# A nanobody against the helical face of a helix-turn-helix protein

An arginine projected from one helix of the target, a helix-turn-helix domain protein from Bacteroidota, and met all three binding loops (CDRs) of the starting nanobody. Every structure described here was computed, and changes in binding were judged from those predictions, not from laboratory experiments.

Target sequence: MDAIQNTKEKDTTWLEDAKWRQANAEWLDLSAAIAIKILRYLREHKTTQKELADRLGFSPQYVNKIVKGSENLTLETICKIQKALGIIIIEVPGFMHKDELEPELPLSDNYTL

Starting nanobody: QVQLVESGGGLVQAGGSLRLSCAASGRSISGYDVGWFRQAPGKERDIVAAIFAGGGGTYYADSVKGRFTISRDNAKNTVYLQMNSLKPEDTAVYYCNAAEFGGSFDPGGSSWGQGTQVTVSS

Co-folded model of the target and the binder:
Amino acid sequence: MDAIQNTKEKDTTWLEDAKWRQANAEWLDLSAAIAIKILRYLREHKTTQKELADRLGFSPQYVNKIVKGSENLTLETICKIQKALGIIIIEVPGFMHKDELEPELPLSDNYTL
Amino acid sequence: QVQLVESGGGLVQAGGSLRLSCAASGRSISGYDVGWFRQAPGKERDIVAAIFAGGGGTYYADSVKGRFTISRDNAKNTVYLQMNSLKPEDTAVYYCNAAEFGGSFDPGGSSWGQGTQVTVSS
């Protein structure tokens, strides 16, 4: 009946998806990389997503969404995950956690180089 | 920084097979954990499989377990996704992305490519 309309609707959806992806590429790259790091940890430590959810105080559904790799995570959520797993997921050049490290370096000098 | 280029997509009938390639340049892929992701029309991008550096094993989403196999060839600097028993629901643009093993994430280390289209007709 409406094969042409269906084709136009699918074409519009593909185009809209592509535009959105390009506009959001930088944080989507980070989200994907973070998901990969979490999945690696879970495999190495034979930890389930449910066990991770329990540690974090998150729902299992939310942890599953995080590891799918498209969640726009807050810095607070990233920090909670890092603390719960005892790993570093993301760093800013020149930034060091108070509990982990020696004297701080100037953040802006390292970043701009 | 590592550059990743996806290839190997195409049109295939349900039940068919395709092998996707994620070819790396700029740096050796051997130090990276690599994930394959896909995005169907109107859906979010989801991980389908990952292979971990240093013999760390693999991960598969429930929807593809037993049908897809991820593998690494460090000599060719390439990660593959062998897709068997394809279903129309596997229709998507497929992307690879990488995270450096053994340390902090390098935000300049990889970026999404154009992806490779997989279309599975019924």

Numbering is sequential along each chain and follows no antibody scheme. The arginine was target Arg40, flanked by the basic Lys37 and Arg43. Beside them, target Ala32, Ala33, Ile36 and Leu39 formed a nonpolar strip, with the acidic Asp29 at its far end. Each candidate applied script-chosen edits to the running best and was compared with it.

## The loops around the target helix

The first candidate put asparagine in place of Asp33 in CDR1 and tyrosine in place of Phe105 in CDR3, and was predicted to be strongly deleterious. Binder Asp33 had formed a salt bridge with target Arg40, while Phe105 had rested on target Leu30 and Ala33. The edited nanobody could not be placed reliably. Losing the negative charge was a plausible cause, though neither edit was tested alone.

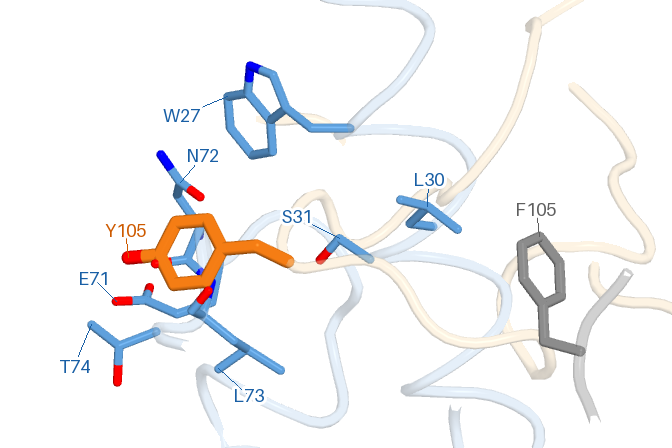
Tyrosine in place of Phe105, overlaid on the earlier pose near target Trp27, Leu30 and Ser31, with the old side chain gray, the new one orange and target residues blue. Throughout, dashed lines are the polar contacts of just the one model drawn; a bond that most other predictions lack is treated as absent in the text.

Tyrosines in place of both Gly57 and Thr58 in CDR2 were also predicted to be strongly deleterious. The original residues had only grazed target Arg43, and the variant had no dependable binding position. Two bulky rings may have crowded the loop, or it may have needed glycine's flexible backbone.

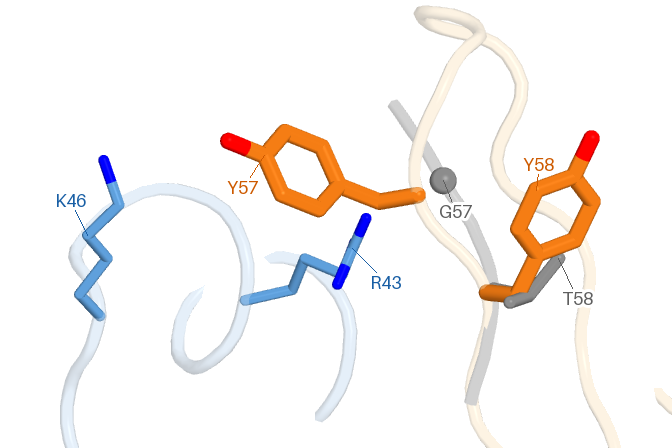
Tyrosines in place of Gly57 and Thr58, overlaid on the earlier pose near target Arg43 and Lys46.

Valine in place of Ala99, with tyrosine in place of Phe105, both in CDR3, was predicted to be beneficial and gave a new running best. Like alanine, valine lay against target Ala33 and Ile36, and its branched side chain may have covered them more fully. Binder Tyr105 made no persistent contact, and backbone hydrogen bonds to target Arg43 and Lys37 disappeared elsewhere, so the source of the gain was uncertain. Tolerance of Tyr105 here did cast suspicion on Asn33 in the first candidate.

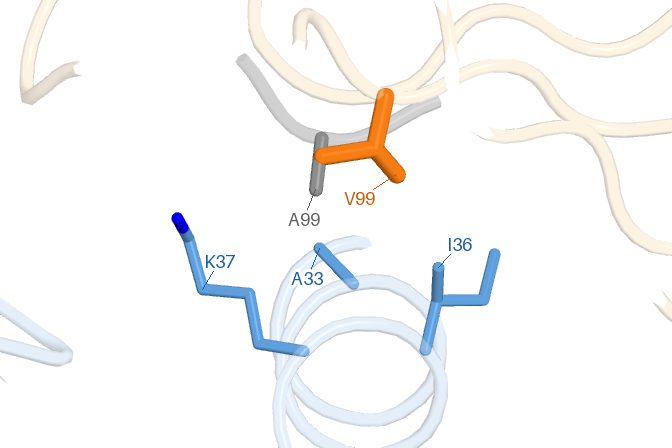
Valine in place of Ala99, beside target Ala33, Ile36 and Lys37.

Next came tyrosines in place of Val99 and Ser110 in CDR3, a pair predicted to be neutral and not kept. The ring at 99 reached target Ala32 as well as Ala33 and Ile36. Binder Ser110 had brushed target Asp29, whereas its replacement found no regular partner. Covering more of the strip brought no evident net advantage.

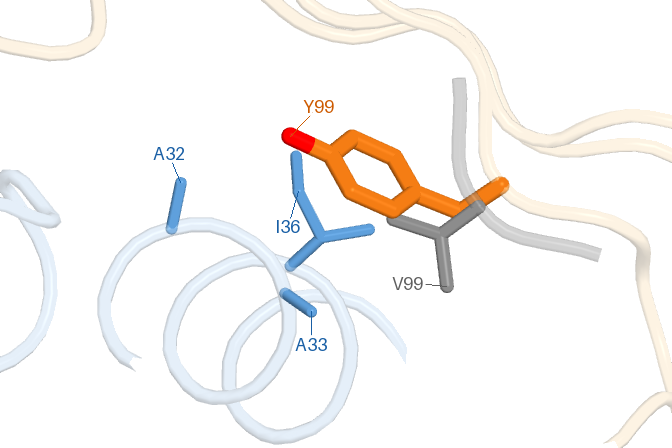
Tyrosine in place of Val99, beside target Ala32, Ala33 and Ile36.

In CDR2, tyrosines in place of Phe52 and Gly56 were predicted to be strongly deleterious. Binder Tyr52 kept phenylalanine's contacts with target Leu39, Arg40 and Arg43. Position 56, previously just in reach of those arginines, now leaned on target Arg40 and Glu44 and made a backbone hydrogen bond to Arg43. These added contacts left the decline unexplained.

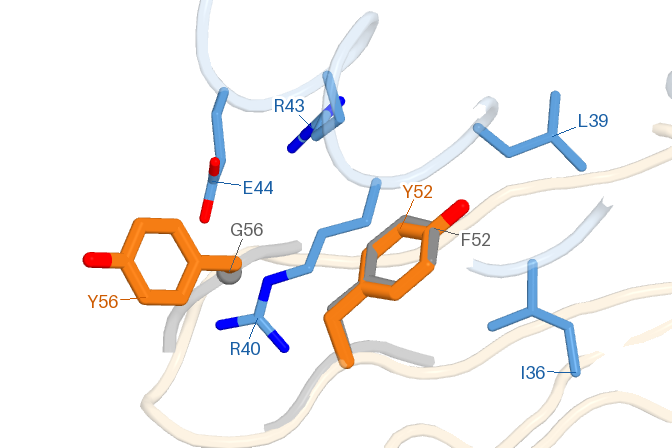
Tyrosines in place of Phe52 and Gly56, with target Leu39, Arg40, Arg43 and Glu44.

Alanine in place of Gly103 and serine in place of Gly109 were together predicted to be beneficial, and both CDR3 edits joined the running best. Neither glycine had held a steady contact, and afterwards only Ala103 skimmed the target, at Lys37. Replacing glycine restricts a backbone, so the loop may have held its binding shape more readily, but the contacts offered little explanation.

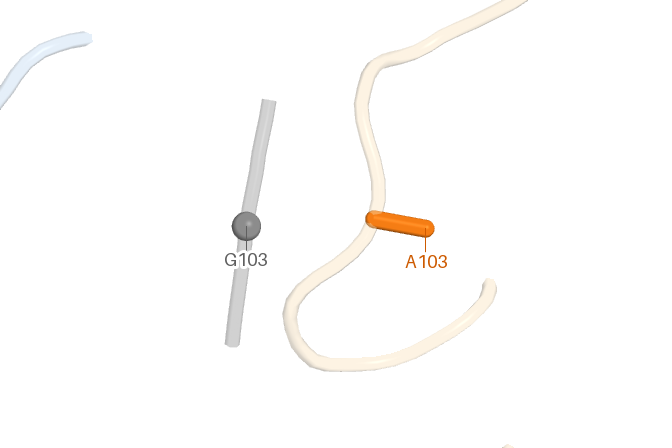
Alanine in place of Gly103, with no target residue near enough to draw.

## Side chains facing target Leu39 and Arg40

A candidate with tryptophan in place of Phe52 and serine in place of Ala103 was predicted to be deleterious. The larger ring still met target Leu39, Arg40 and Arg43, and serine, like alanine, hardly reached target Lys37. However, binder Asp33 lost its contact with target Ile36, suggesting that tryptophan had disturbed the local fit.

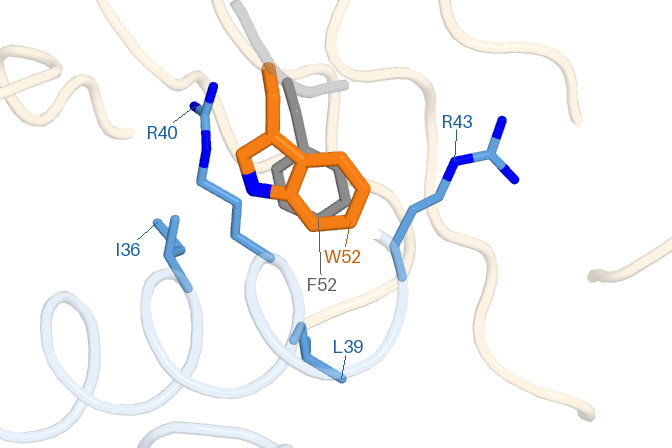
Tryptophan in place of Phe52, among target Ile36, Leu39, Arg40 and Arg43.

Leucine in place of Phe52, paired with isoleucine in place of Thr58, was predicted to be strongly deleterious. Leucine retained target Arg40 and Arg43 but lost Leu39, which also parted from binder Ile47. Position 58 stayed at the fringe of target Arg43. The smaller, nonaromatic side chain at 52 may have left this hydrophobic patch underfilled.

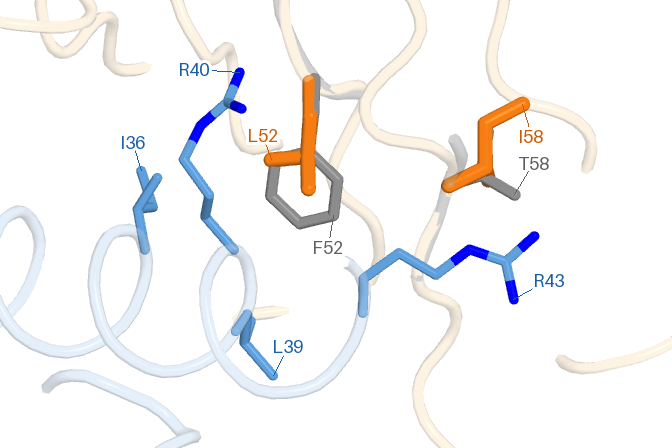
Leucine in place of Phe52 and isoleucine in place of Thr58, with target Ile36, Leu39, Arg40 and Arg43.

With leucine in place of Phe101 and serine in place of Ala103 in CDR3, the change was predicted to be neutral, and the running best stood. Leucine lay against target Arg40 as phenylalanine had, so a ring seemed unnecessary at 101. Serine again only grazed target Lys37, and its apparent harmlessness pointed to Trp52 as the likelier problem in its earlier pairing.

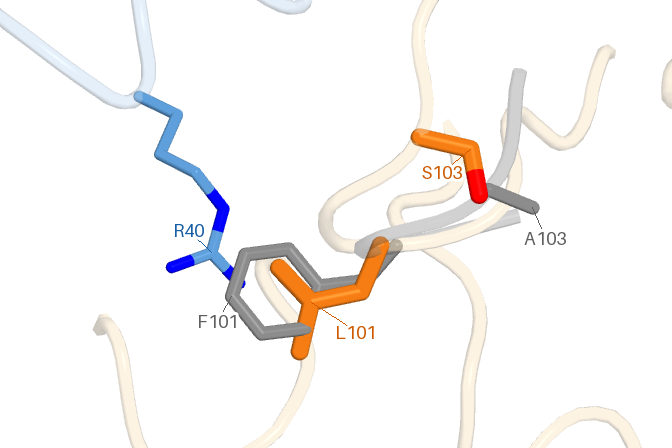
Leucine in place of Phe101 and serine in place of Ala103, with target Arg40.

Glutamate in place of Asp33 and glycine in place of Tyr59 were predicted to be strongly deleterious. The longer acid preserved both the salt bridge to target Arg40 and the contact with Ile36, while glycine removed a CDR2 contact with target Leu39. The missing ring was the more visible loss, though a poorer fit for glutamate could not be excluded.

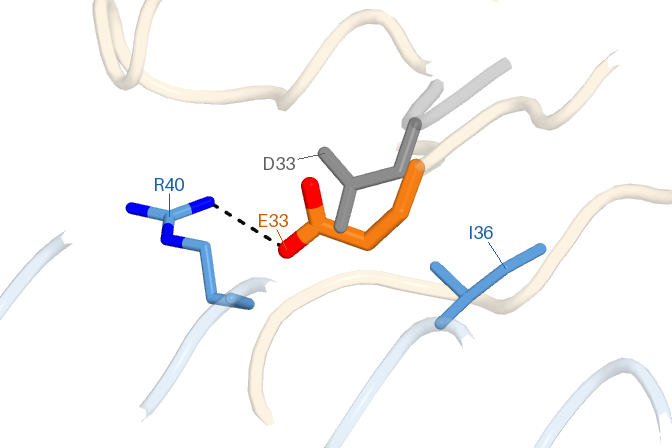
Glutamate in place of Asp33, beside target Ile36 and Arg40.

Another candidate carried histidine in place of Asp33 and glutamate in place of Gly57, and was predicted to be strongly deleterious. No trustworthy complex emerged. Histidine could not supply aspartate's negative charge to target Arg40, and glutamate replaced a flexible glycine near target Arg43. Either edit could have been responsible.

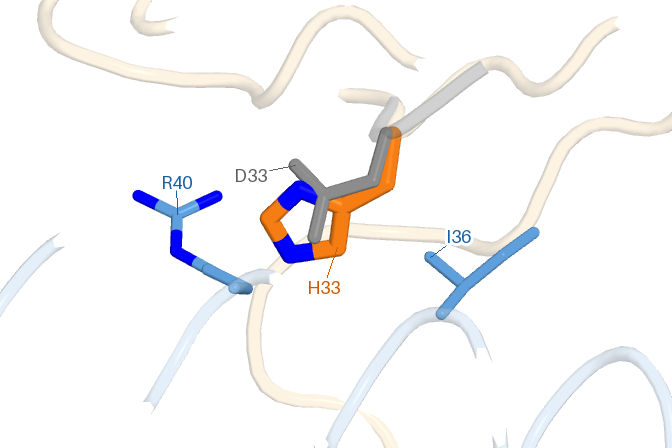
Histidine in place of Asp33, overlaid on the earlier pose beside target Ile36 and Arg40.

## CDR3 between target Leu30 and Arg40

Lysine in place of Val99, with glutamate in place of Phe101, was predicted to be strongly deleterious. In the running best, valine had touched target Ala33 and phenylalanine target Arg40, but the variant's placement was too uncertain to read. Lysine probably suited the site poorly, bringing a positive charge to a nonpolar patch near target Lys37.

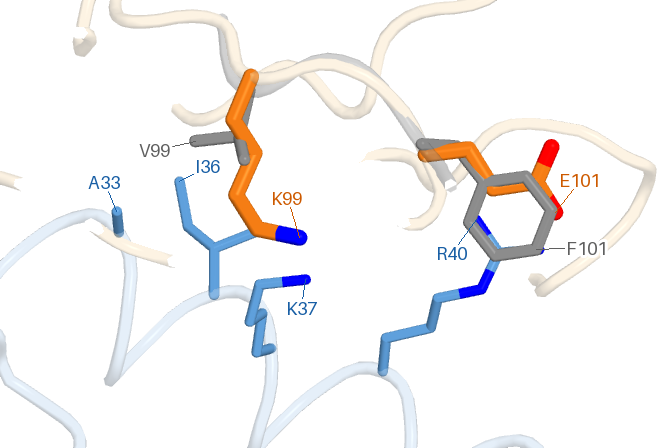
Lysine in place of Val99 and glutamate in place of Phe101, overlaid on the earlier pose with target Ala33, Ile36, Lys37 and Arg40.

Glutamate in place of Phe101, with tyrosine in place of Asp106, was predicted to be beneficial, and both were carried forward. Glutamate kept the contact with target Arg40 and added a salt bridge to it, while position 106 had no lasting contact before or after. Binder Arg45 also gained a salt bridge to target Asp29, and binder Ala103 a backbone hydrogen bond to target Lys37. Charge pairing was a plausible reason, although Tyr106 may have contributed. The result also implicated Lys99 in the preceding candidate.

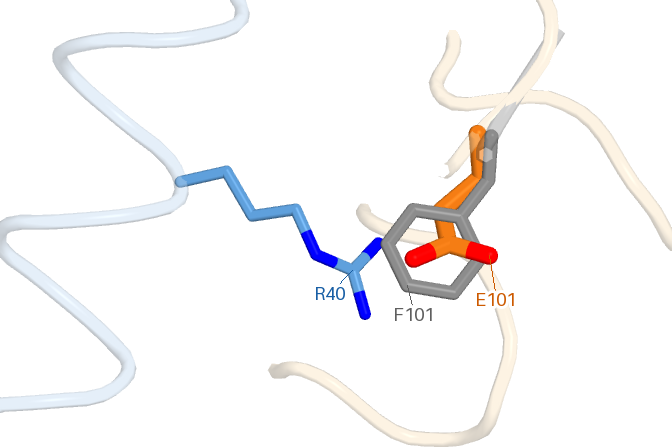
Glutamate in place of Phe101, beside target Arg40.

Tyrosine in place of Phe52 and tryptophan in place of Tyr105 were predicted to be deleterious. Binder Tyr52 added hydrogen bonds to the backbone of target Leu39 and Arg40. Binder Tyr105 had by now settled on target Leu30 and Ala33, and tryptophan extended this to Asp29. Yet the Glu101 salt bridge and Ala103 hydrogen bond that the binder had just acquired both vanished, perhaps outweighing the gains.

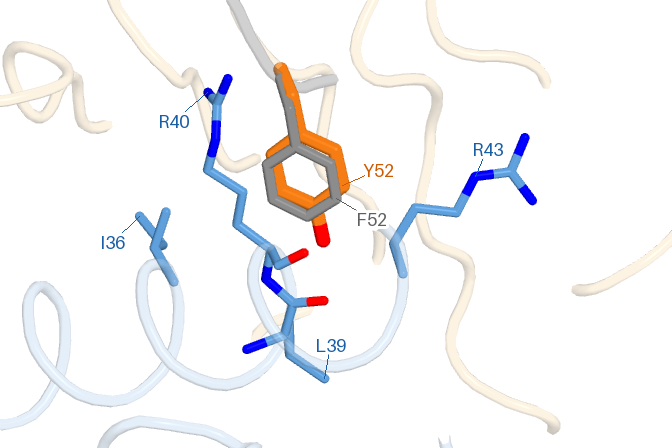
Tyrosine in place of Phe52, among target Ile36, Leu39, Arg40 and Arg43.

## Along the site from target Asp29 to Arg43

The pairing of tryptophan in place of Tyr59 and glutamate in place of Asn97 was predicted to be strongly deleterious. Tryptophan maintained the contact with target Leu39. At the base of CDR3, asparagine had lightly touched target Ala32 and Ile36, whereas glutamate pressed on Ile36 and approached target Asp29. Repulsion between the acids was a likely cost, though it was not isolated from the larger ring.

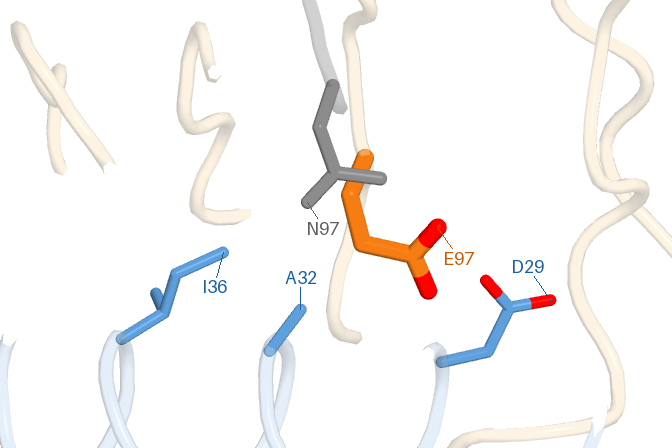
Glutamate in place of Asn97, with target Asp29, Ala32 and Ile36.

Aspartates in place of Ser30 in CDR1 and Ala53 in CDR2 were predicted to be neutral and were not retained. Position 30 still lacked a stable contact, and position 53 kept its backbone hydrogen bond to target Arg40. Neither acid formed a salt bridge, suggesting that extra negative charge was not enough without the right geometry.

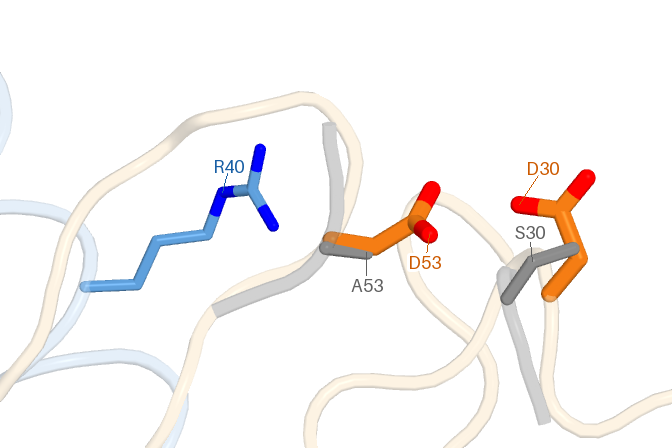
Aspartates in place of Ala53 and Ser30, with target Arg40.

Asparagines in place of Asp33 and Gly57 were predicted to be strongly deleterious. Once more, the nanobody had no reliable placement. Asparagine resembles aspartate in size but is uncharged, so the result fitted a need for the salt bridge to target Arg40. Still, every candidate that replaced binder Gly57 had fared similarly.

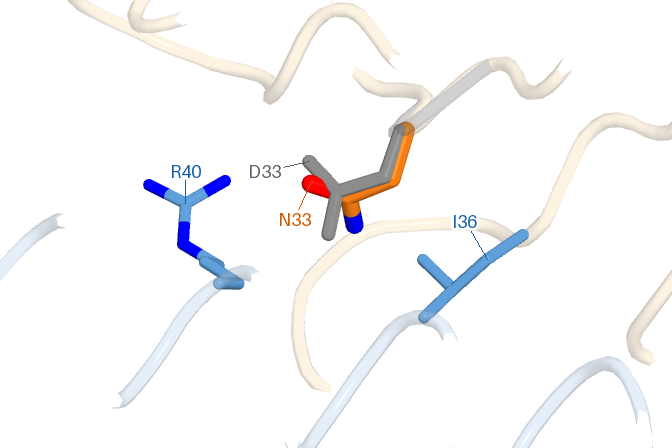
Asparagine in place of Asp33, overlaid on the earlier pose beside target Ile36 and Arg40.

Methionine in place of Tyr59, with asparagine in place of Tyr105, was predicted to be deleterious. Methionine held on to target Leu39 and also reached Arg43. Asparagine left target Leu30 and Ala33 for Lys37 and Ile89, hydrogen bonding to the latter's backbone, and binder Arg45 lost its salt bridge to target Asp29. The new contacts may not have compensated for the lost aromatic packing.

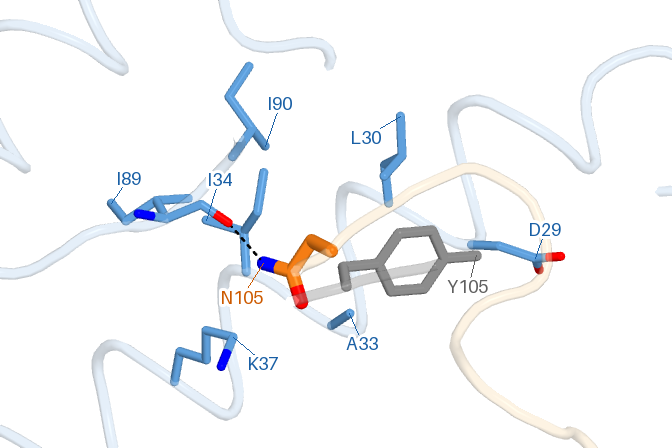
Asparagine in place of Tyr105, with target Leu30, Ala33, Lys37 and Ile89.

## The whole interface

The overall best design was the candidate that introduced Glu101 and Tyr106, carrying Val99, Tyr105, Ala103 and Ser109 from earlier. All these edits lay in CDR3. Together they were predicted to be strongly beneficial relative to the start, and the interface was modelled with confidence.

Final nanobody: QVQLVESGGGLVQAGGSLRLSCAASGRSISGYDVGWFRQAPGKERDIVAAIFAGGGGTYYADSVKGRFTISRDNAKNTVYLQMNSLKPEDTAVYYCNAVEEGASYYPGSSSWGQGTQVTVSS

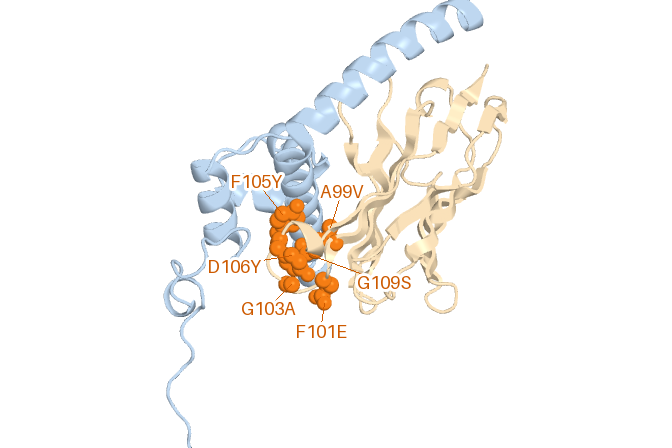
The final complex, with the target pale blue, the binder pale orange and the side chains that differ from the start as orange spheres.

The predictions favored a binder that offered target Arg40 well-placed acids, aspartate at 33 and glutamate at 101, while covering the neighboring nonpolar surface. That meant phenylalanine at 52 and tyrosine at 59 against target Leu39, an uncharged side chain such as valine at 99 against target Ala33, and an aromatic ring such as tyrosine at 105 near target Leu30. The unedited framework supplied much of the rest, with binder Phe37 on target Ala32 and Ile36, binder Ile47 on target Leu39 and Lys68, and binder Arg45 and Trp112 engaging target Asp29.

Because the edits came in pairs, these preferences remained inferences. Within that limit, the predictions favored keeping binder Asp33, Phe52, Gly57 and Tyr59, and avoiding extra bulk in CDR2, a positive charge at 99, and an acid at 97 beside target Asp29.